User: The target is a YDG domain-containing protein from Pseudomonadota.

Target sequence: MSGYTLSGADAGNYVVTQPTGLSATINKANLTVSDIAALDKTYDATTAASLTGNAAVAALGSDNVSVAGTGVGSFASKDAGAGKAVTVTGYTLSGADAGNYVVLQPTGLSATINKVNLAVSGIAALDKTYDATT

Starting minibinder sequence: SEFQKLMEEFYDKLKKIMEELIKKGKVSKNDKEEFYEAAKENIKELLEEVYLKQGYNDEEAKAQVEQFMSDEKQMKALVEDLYNELQ

Modelled complex:
């Protein structure tokens, strides 16, 4: 029974009145960019990670906020491997209400760096198949 | 890009810290959980520096890194790369 909170339809029947003589600071809300994924690649000796998708944010209420800027993705290391973490920066917010928000870059992105296939040419491994020497 | 370079520097710094802790016997390279917890303790400050250099203020950088680190699967993936490299 503890932890009851005012929510839903009942919240609409009450008015919260701020006491006289108080002041408050309105802190910015966090707004996370979503709908972005990292693409797999073949090892290319770089940490660059390509991103795909249509970046989106879900602002509070009917606030005028949209995603701007260009996302930049990075692996932490260039080595081949599955499920490698990808870190993002570069997205920003635009719109009349954007100043009330702190943009957070998407997280939880991962991708695979595949090994590159190398063909060895001009060098033949000598098999011991029949050698006329002793 | 500048961000990719900063992330490479972040990883190199973290690697050097972990190598030193292993050398001093403060972290075993054979204990994966101990390695992860020690790396995690060092990631917050190093990654905040990346975002500060990207133009975030202190509170923004902290919020960004907190959200990044709250994804345990992503954190384990990041640290696993380093763990494997130092084997």
């Amino acid at each position: 029974m503890s932890g009851y909170t005012l929510s839903g339809a009942d919240a609409g029947n009450y008015v919260v009145t701020q006491p006289t003589g108080l002041s408050a600071t309105i802190n910015k809300a966090n707004l996370t960019v979503s709908d972005i994924a990292a693409l797999d690649k073949t090892y290319d000796a770089t940490t660059a990670a390509s991103l795909t998708g249509n970046a989106a944010v879900a602002a509070l209420g009917s606030d005028n906020v949209s995603v701007a800027g260009t996302g930049v993705g990075s692996f932490a290391s260039k080595d081949a491997g599955a499920g490698k973490a990808v870190t993002v920066t570069g997205y920003t917010l635009s719109g009349a209400d954007a100043g009330n928000y702190v943009v957070l870059q998407p997280t939880g992105l991962s991708a695979t760096i595949n090994k590159v296939n190398l063909a060895v040419s001009g060098i033949a491994a000598l098999d011991k198949t029949y050698d006329a020497t002793t | 890009s500048e961000f990719q370079k900063l992330m490479e520097e972040f990883y190199d710094k973290l690697k050097k810290i972990m190598e030193e802790l292993i050398k001093k016997g403060k972290v075993s390279k054979n204990d994966k959980e101990e390695f992860y917890e020690a790396a995690k303790e060092n990631i917050k400050e190093l990654l905040e520096e990346v975002y500060l250099k990207q133009g975030y203020n202190d509170e923004e950088a902290k919020a960004q890194v907190e959200q990044f680190m709250s994804d345990e699967k992503q954190m384990k993936a990041l640290v696993e790369d380093l763990y494997n490299e130092l084997q």

All structures and binding outcomes here are computed, and none has been checked by experiment.

What does Tyr51Asp do in the binder's second helix?

Advisor: It is predicted to be very harmful. Tyr51 hydrogen-bonds to the backbone of target Val88, while aspartate makes no lasting contact. Replacing a long aromatic side chain with a short, charged one probably costs packing as well as reach. The starting design remains the template.

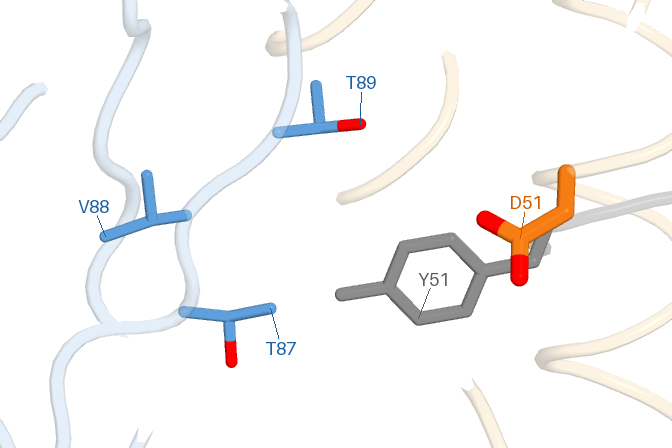
Tyr51Asp beside target Thr87, Val88 and Thr89, with the old side chain gray, the new one orange and target residues blue. Here and below, any dashes link polar atoms that lie close in one sampled model; a bond that most other predictions lack is treated as absent in the text.

User: And Gln54His, in the same helix?

Advisor: Predicted affinity decreases sharply, so the template stays. Gln54 only grazes target Thr89, and the histidine design cannot be placed on the target with confidence, which leaves the cause uncertain.

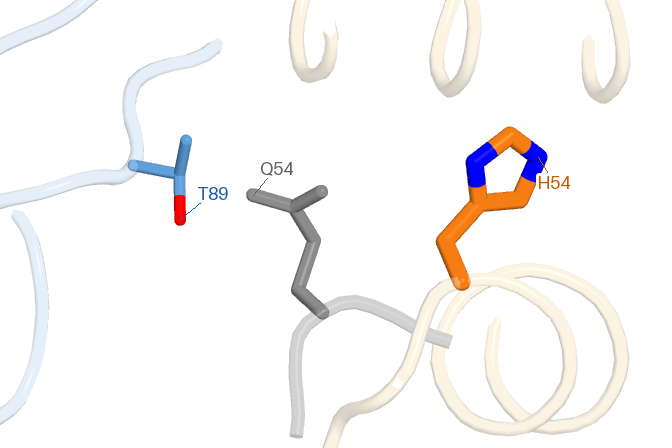
Gln54His near target Thr89, with the variant laid onto the earlier pose.

User: What about Leu78Ala in the fourth helix?

Advisor: This is predicted to be severely damaging and is dropped. Leu78 lightly touches target Ala76 and Ala85, and alanine keeps only the latter. Binder Phe68 also leaves target Thr107, and binder Gln74 loses its bond to target Leu109. The leucine may mainly support the binder's own packing.

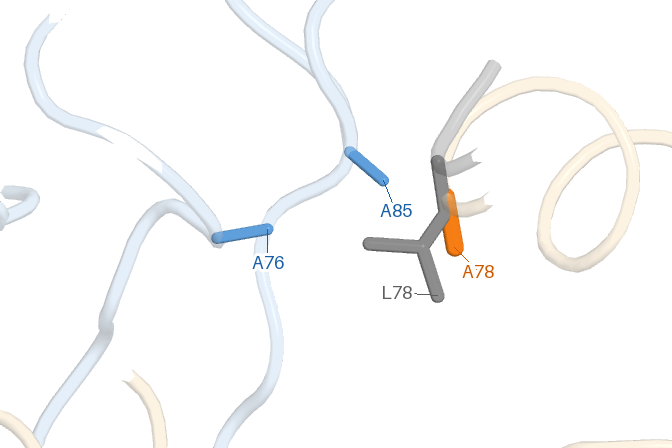
Leu78Ala beside target Ala76 and Ala85.

User: How does Gln64Trp fare in the third helix?

Advisor: It is predicted to be tolerated, without displacing the template. Like glutamine, tryptophan packs against target Leu104 and Gln105 and bonds to the Gln105 backbone, and it also reaches Thr107. Other contacts form around target Thr89 and Gly90, while a bond to Gly108 goes. There seems to be room for a large ring that retains a hydrogen-bond donor.

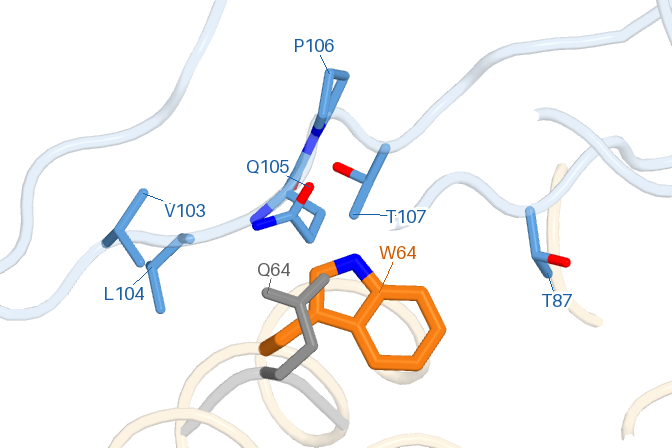
Gln64Trp with target Thr87 and Val103 through Thr107.

User: What happens with Glu60Asp/Ala77Ser, in the third and fourth helices?

Advisor: Predicted affinity decreases, and neither is kept. Binder residue 60 still rests against target Val102, while the serine turns a faint contact with target Gly83 into a backbone hydrogen bond. These contacts do not explain the decline, and either substitution could be responsible.

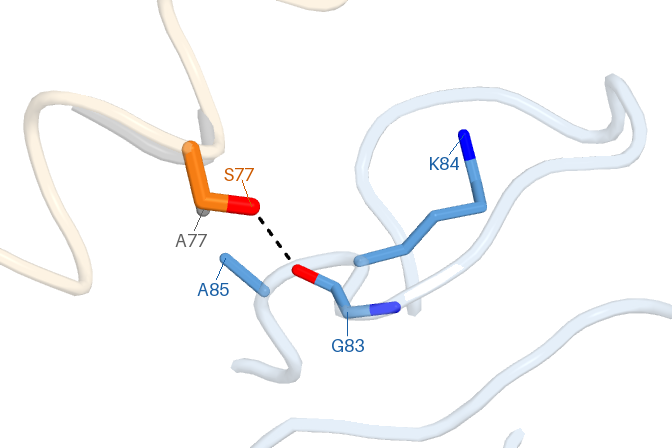
Ala77Ser beside target Gly83, Lys84 and Ala85.

User: And Phe3Met in the first helix?

Advisor: The substitution is predicted to be harmful and is set aside. Phe3 covers target strand residues Val72, Ser74, Thr87, Val88 and Thr89. Methionine keeps Val72 and Thr89 and adds Gly90, while binder Gln4 and Met7 lose contact with target Ser74. A flat ring probably seats the helix on these strands better than a flexible chain.

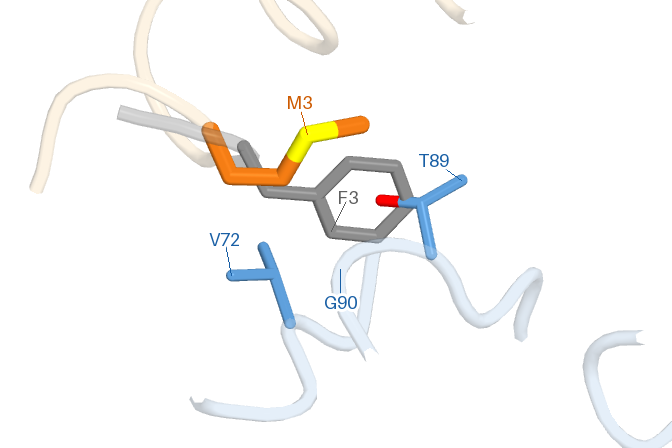
Phe3Met near target Val72, Thr89 and Gly90, with the old binder laid onto the new pose.

User: What does Gln67His do in the third helix?

Advisor: It is predicted to be helpful, and this design becomes the template. Glutamine's hydrogen bond to target Thr32 gives way to packing, contact with Leu104 and Thr107 persists, and histidine bonds to the Gln105 backbone. Its ring plausibly suits a patch offering both nonpolar surface and exposed backbone. Binder Asp71 and Gln54 gain bonds to target Thr107 and Thr89 respectively, although binder Tyr51 loses its bond to Val88.

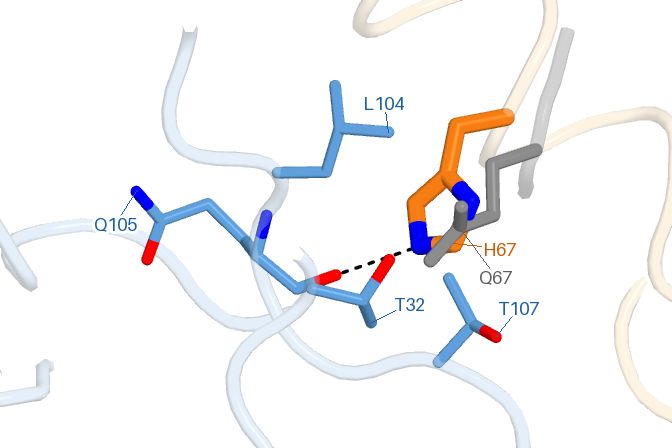
Gln67His among target Thr32, Leu104, Gln105 and Thr107.

User: How about Tyr11Ile/Ala77Trp, in the first and fourth helices?

Advisor: Predicted affinity falls steeply, and the pair is discarded. Tyr11 lies against target Ala76 and Ser77, whereas isoleucine just brushes Ala76. Tryptophan extends alanine's contact with target Ala85 to Gly108, Leu109 and Ser110, but bonds to target Thr89 and Ser77 disappear elsewhere. Its bulk may disturb the fit, though the substitutions cannot be judged separately.

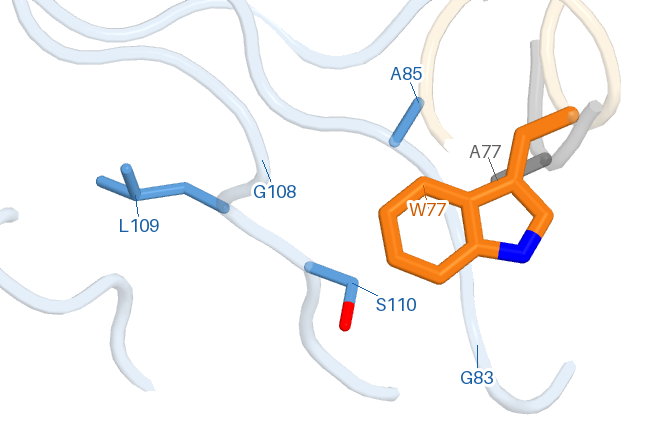
Ala77Trp with target Gly83, Ala85, Gly108, Leu109 and Ser110.

User: And Asp71Asn, in the loop before the fourth helix?

Advisor: It is predicted to be highly damaging, so Asp71 stays. Aspartate hydrogen-bonds to target Thr107 and the Gly108 backbone, while asparagine hardly reaches either. Contacts with target Thr89, Ala85 and Ser77 also go, so the cost may reflect a wider change in fit.

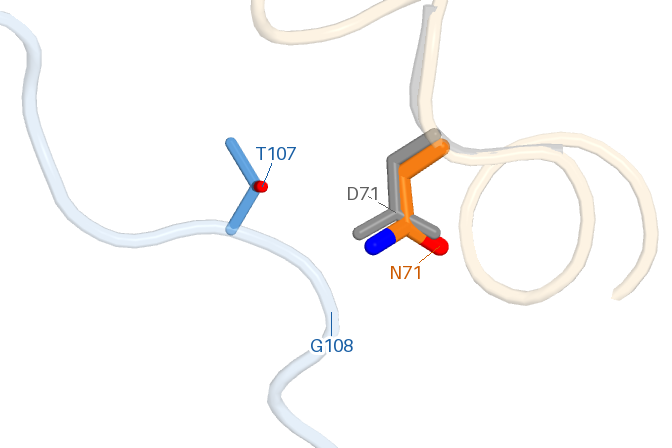
Asp71Asn beside target Thr107 and Gly108.

User: What about Gln54Asn/Asp71His?

Advisor: Together they are predicted to be harmful, leaving the template unchanged. Asparagine keeps the bond to target Thr89 but loses glutamine's packing there. Histidine lies against target Thr107 and Gly108 without aspartate's hydrogen bonds. Either loss could contribute.

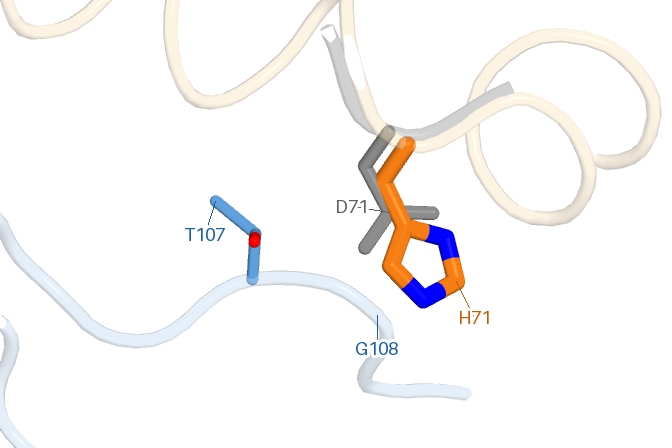
Asp71His beside target Thr107 and Gly108.

User: What does Ala63Leu do in the third helix?

Advisor: It is predicted to be harmless but is not adopted. Alanine skims target Leu104, while leucine packs against both Val102 and Leu104. The hydrophobic match is reasonable, yet brings no clear gain.

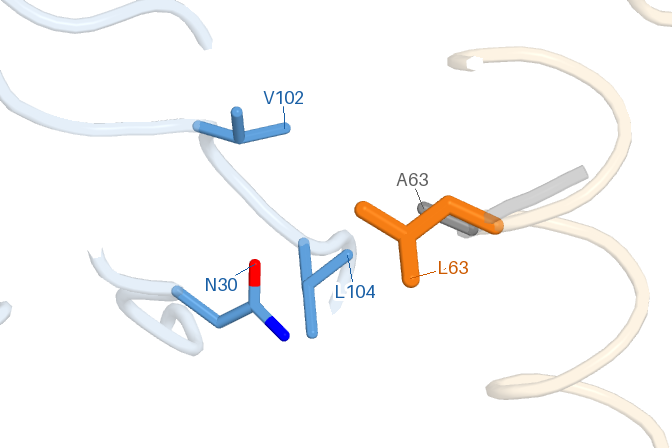
Ala63Leu near target Asn30, Val102 and Leu104.

User: And Met7Gln/Glu8Asp in the first helix?

Advisor: Predicted affinity hardly moves, and the template stands. Methionine packs on target Ser74 and Thr87. Glutamine packs on Ser74 and Thr89 and bonds to Thr87 and the Val72 backbone. Aspartate retains glutamate's bond to target Thr47 without the packing, and binder Phe3 loses target Thr87 and Val88. The gains and losses may cancel on this hydroxyl-rich surface.

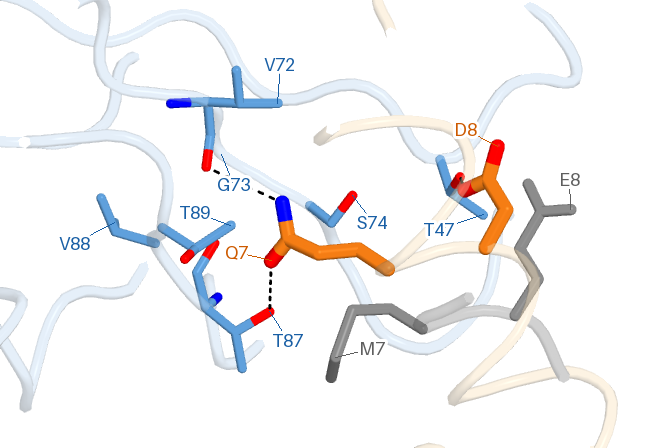
Met7Gln/Glu8Asp with target Thr47, Val72 through Ser74 and Thr87 through Thr89.

User: How does Tyr11Gly/Leu82Phe fare, in the first and fourth helices?

Advisor: Predicted affinity increases, and both substitutions enter the template. Glycine gives up tyrosine's packing on target Ala76 and Ser77. Phenylalanine reaches Ala76, where leucine had no stable target contact, and binder Met7 and Phe10 now settle against it too. Removing one ring may let other nonpolar groups gather around this small residue, but neither substitution can take the credit alone.

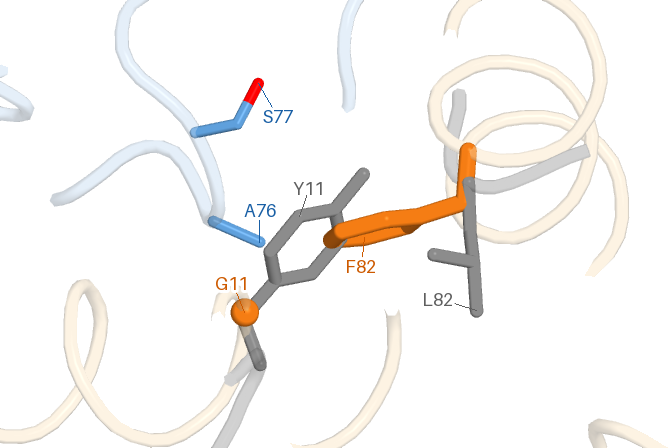
Tyr11Gly/Leu82Phe around target Ala76 and Ser77.

User: What about Gln4Glu/Phe82Asn, in those same helices?

Advisor: The pair is predicted to be tolerated and is not carried forward. Glutamate keeps the contacts with target Thr47 and Ala48 but loses those with Val72, Gly73 and Ser74. Asparagine gives up phenylalanine's contact with target Ala76. The contacts do not explain why this costs so little, but Phe82 appears dispensable in this combination.

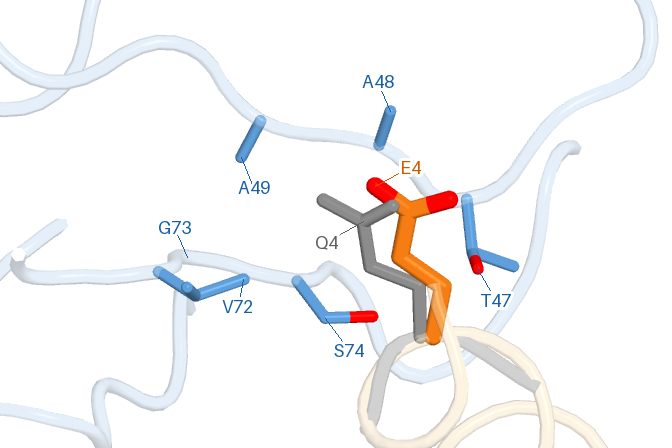
Gln4Glu near target Thr47 through Ala49 and Val72 through Ser74.

User: And Leu47Lys in the second helix?

Advisor: A large decrease in affinity is predicted, so Leu47 remains. Neither side chain has a steady contact with the target, yet the pose shifts. Binder Phe3 leaves target Val72, Ser74 and Thr87, while binder Glu60 forms a salt bridge with target Lys28. A charge here may disrupt the packing that holds the helices in position.

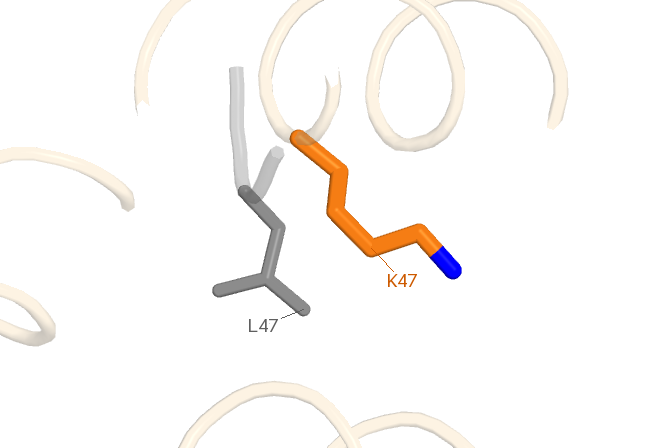
Leu47Lys, with the old binder laid onto the new pose and no target residue near enough to draw.

User: What happens with Lys32Glu/Asp71Ser, in the second helix and the later loop?

Advisor: This design is predicted to be neutral, and the template holds. Binder residue 32 makes no stable target contact either way. Serine loses aspartate's bonds to target Thr107 and Gly108, but binder Tyr51, Gln74 and Ala77 gain contacts with target Val88, Leu109 and Ala85 respectively. These may compensate, so an acid at binder position 71 is not always required.

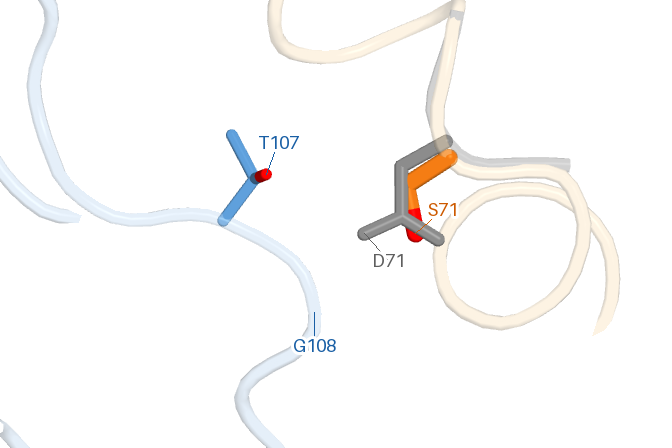
Asp71Ser beside target Thr107 and Gly108.

User: And Glu85Asp in the fourth helix?

Advisor: Predicted affinity is essentially unchanged, and Glu85 stays. The shorter acid loses the hydrogen bond to target Ser77 and remains near the like charge of target Asp79. That bond seems to matter little.

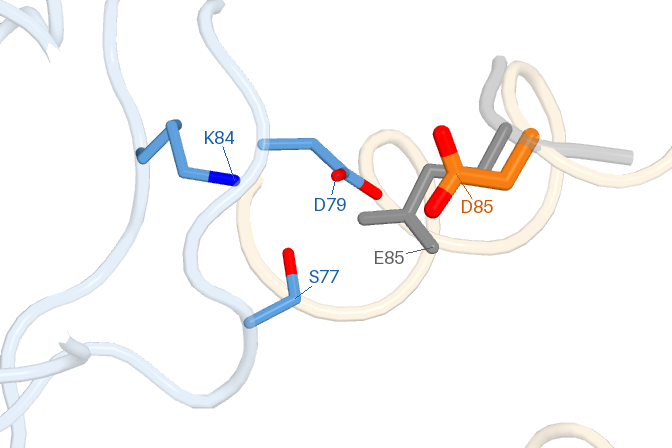
Glu85Asp near target Ser77, Asp79 and Lys84.

User: What does Gln74Ser do in that helix?

Advisor: It is predicted to be advantageous and joins the template. Serine sheds glutamine's packing on target Thr107 and Gly108 but keeps the bond to the Gly108 backbone. Binder Lys73 now bonds to that backbone too, binder Phe68 packs on Thr107, and binder Tyr51 bonds to target Val88. The smaller side chain probably lets its neighbors approach the target loop more closely.

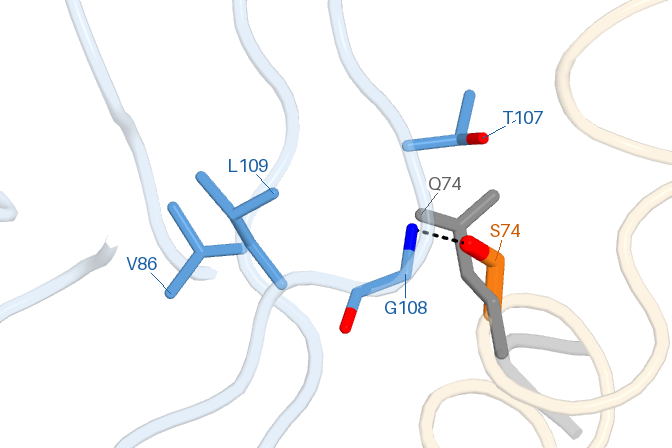
Gln74Ser with target Val86, Thr107, Gly108 and Leu109.

User: How about Phe10His/Phe82Pro, in the first and fourth helices?

Advisor: This is predicted to be damaging and is not kept. Both phenylalanines pack on target Ala76, and neither replacement holds a target contact, although binder Asp81 gains a bond to target Ser77. Since Phe82 was replaceable earlier, the cause may be losing Phe10, losing both rings, or proline distorting the helix.

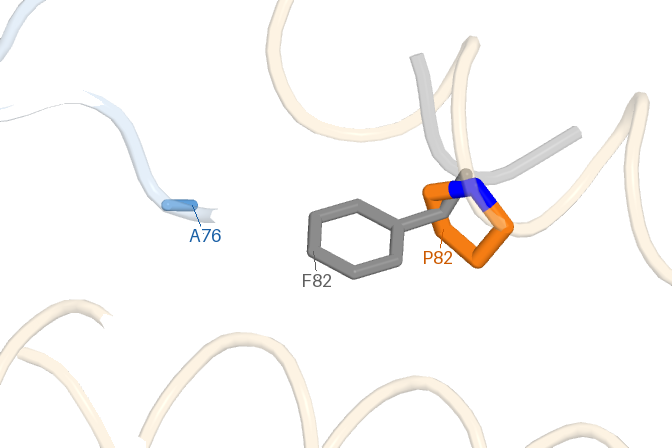
Phe82Pro beside target Ala76.

User: Which design is best overall, and what does this target want from a binder?

Advisor: The best carries Tyr11Gly/Gln67His/Gln74Ser/Leu82Phe. Its modelled interface is confident, and it is predicted to bind far better than the starting design.

Final sequence: SEFQKLMEEFGDKLKKIMEELIKKGKVSKNDKEEFYEAAKENIKELLEEVYLKQGYNDEEAKAQVEHFMSDEKSMKALVEDFYNELQ

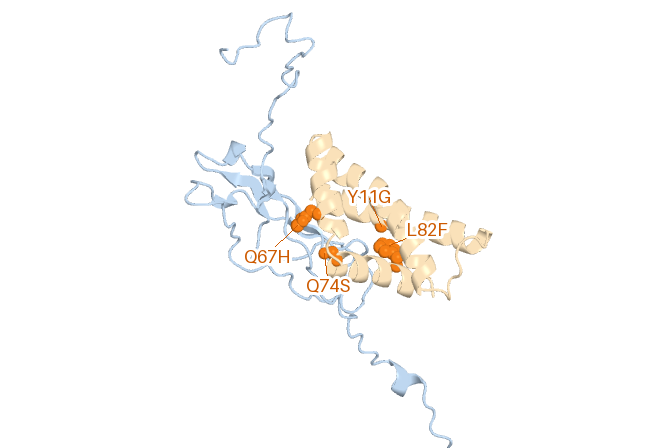
The final complex, with the target pale blue, the binder pale orange and side chains that differ from the start as orange spheres.

On the target strands around Val72, Ser74 and Thr87 through Thr89, the predictions favor an aromatic ring at binder position 3, with Tyr51 and Gln54 retained nearby. Around target Ala76, they favor nonpolar packing from binder Met7, Phe10 and Phe82 alongside a small residue at position 11, though Met7 and Phe82 are each replaceable in some combinations.

Along target Leu104 through Gly108, they favor side chains that can bond to exposed backbone: glutamine or tryptophan at binder position 64, histidine at 67 and a small serine at 74. Aspartate is the best-supported choice at binder position 71, where it bonds to target Thr107.

The predictions argue against a charge at binder position 47, aspartate at 51, histidine at 54, asparagine at 71 and trimming Leu78 to alanine. They also give little reason to add bulk just to touch more of the target, since extra contact alone does not reliably raise predicted affinity.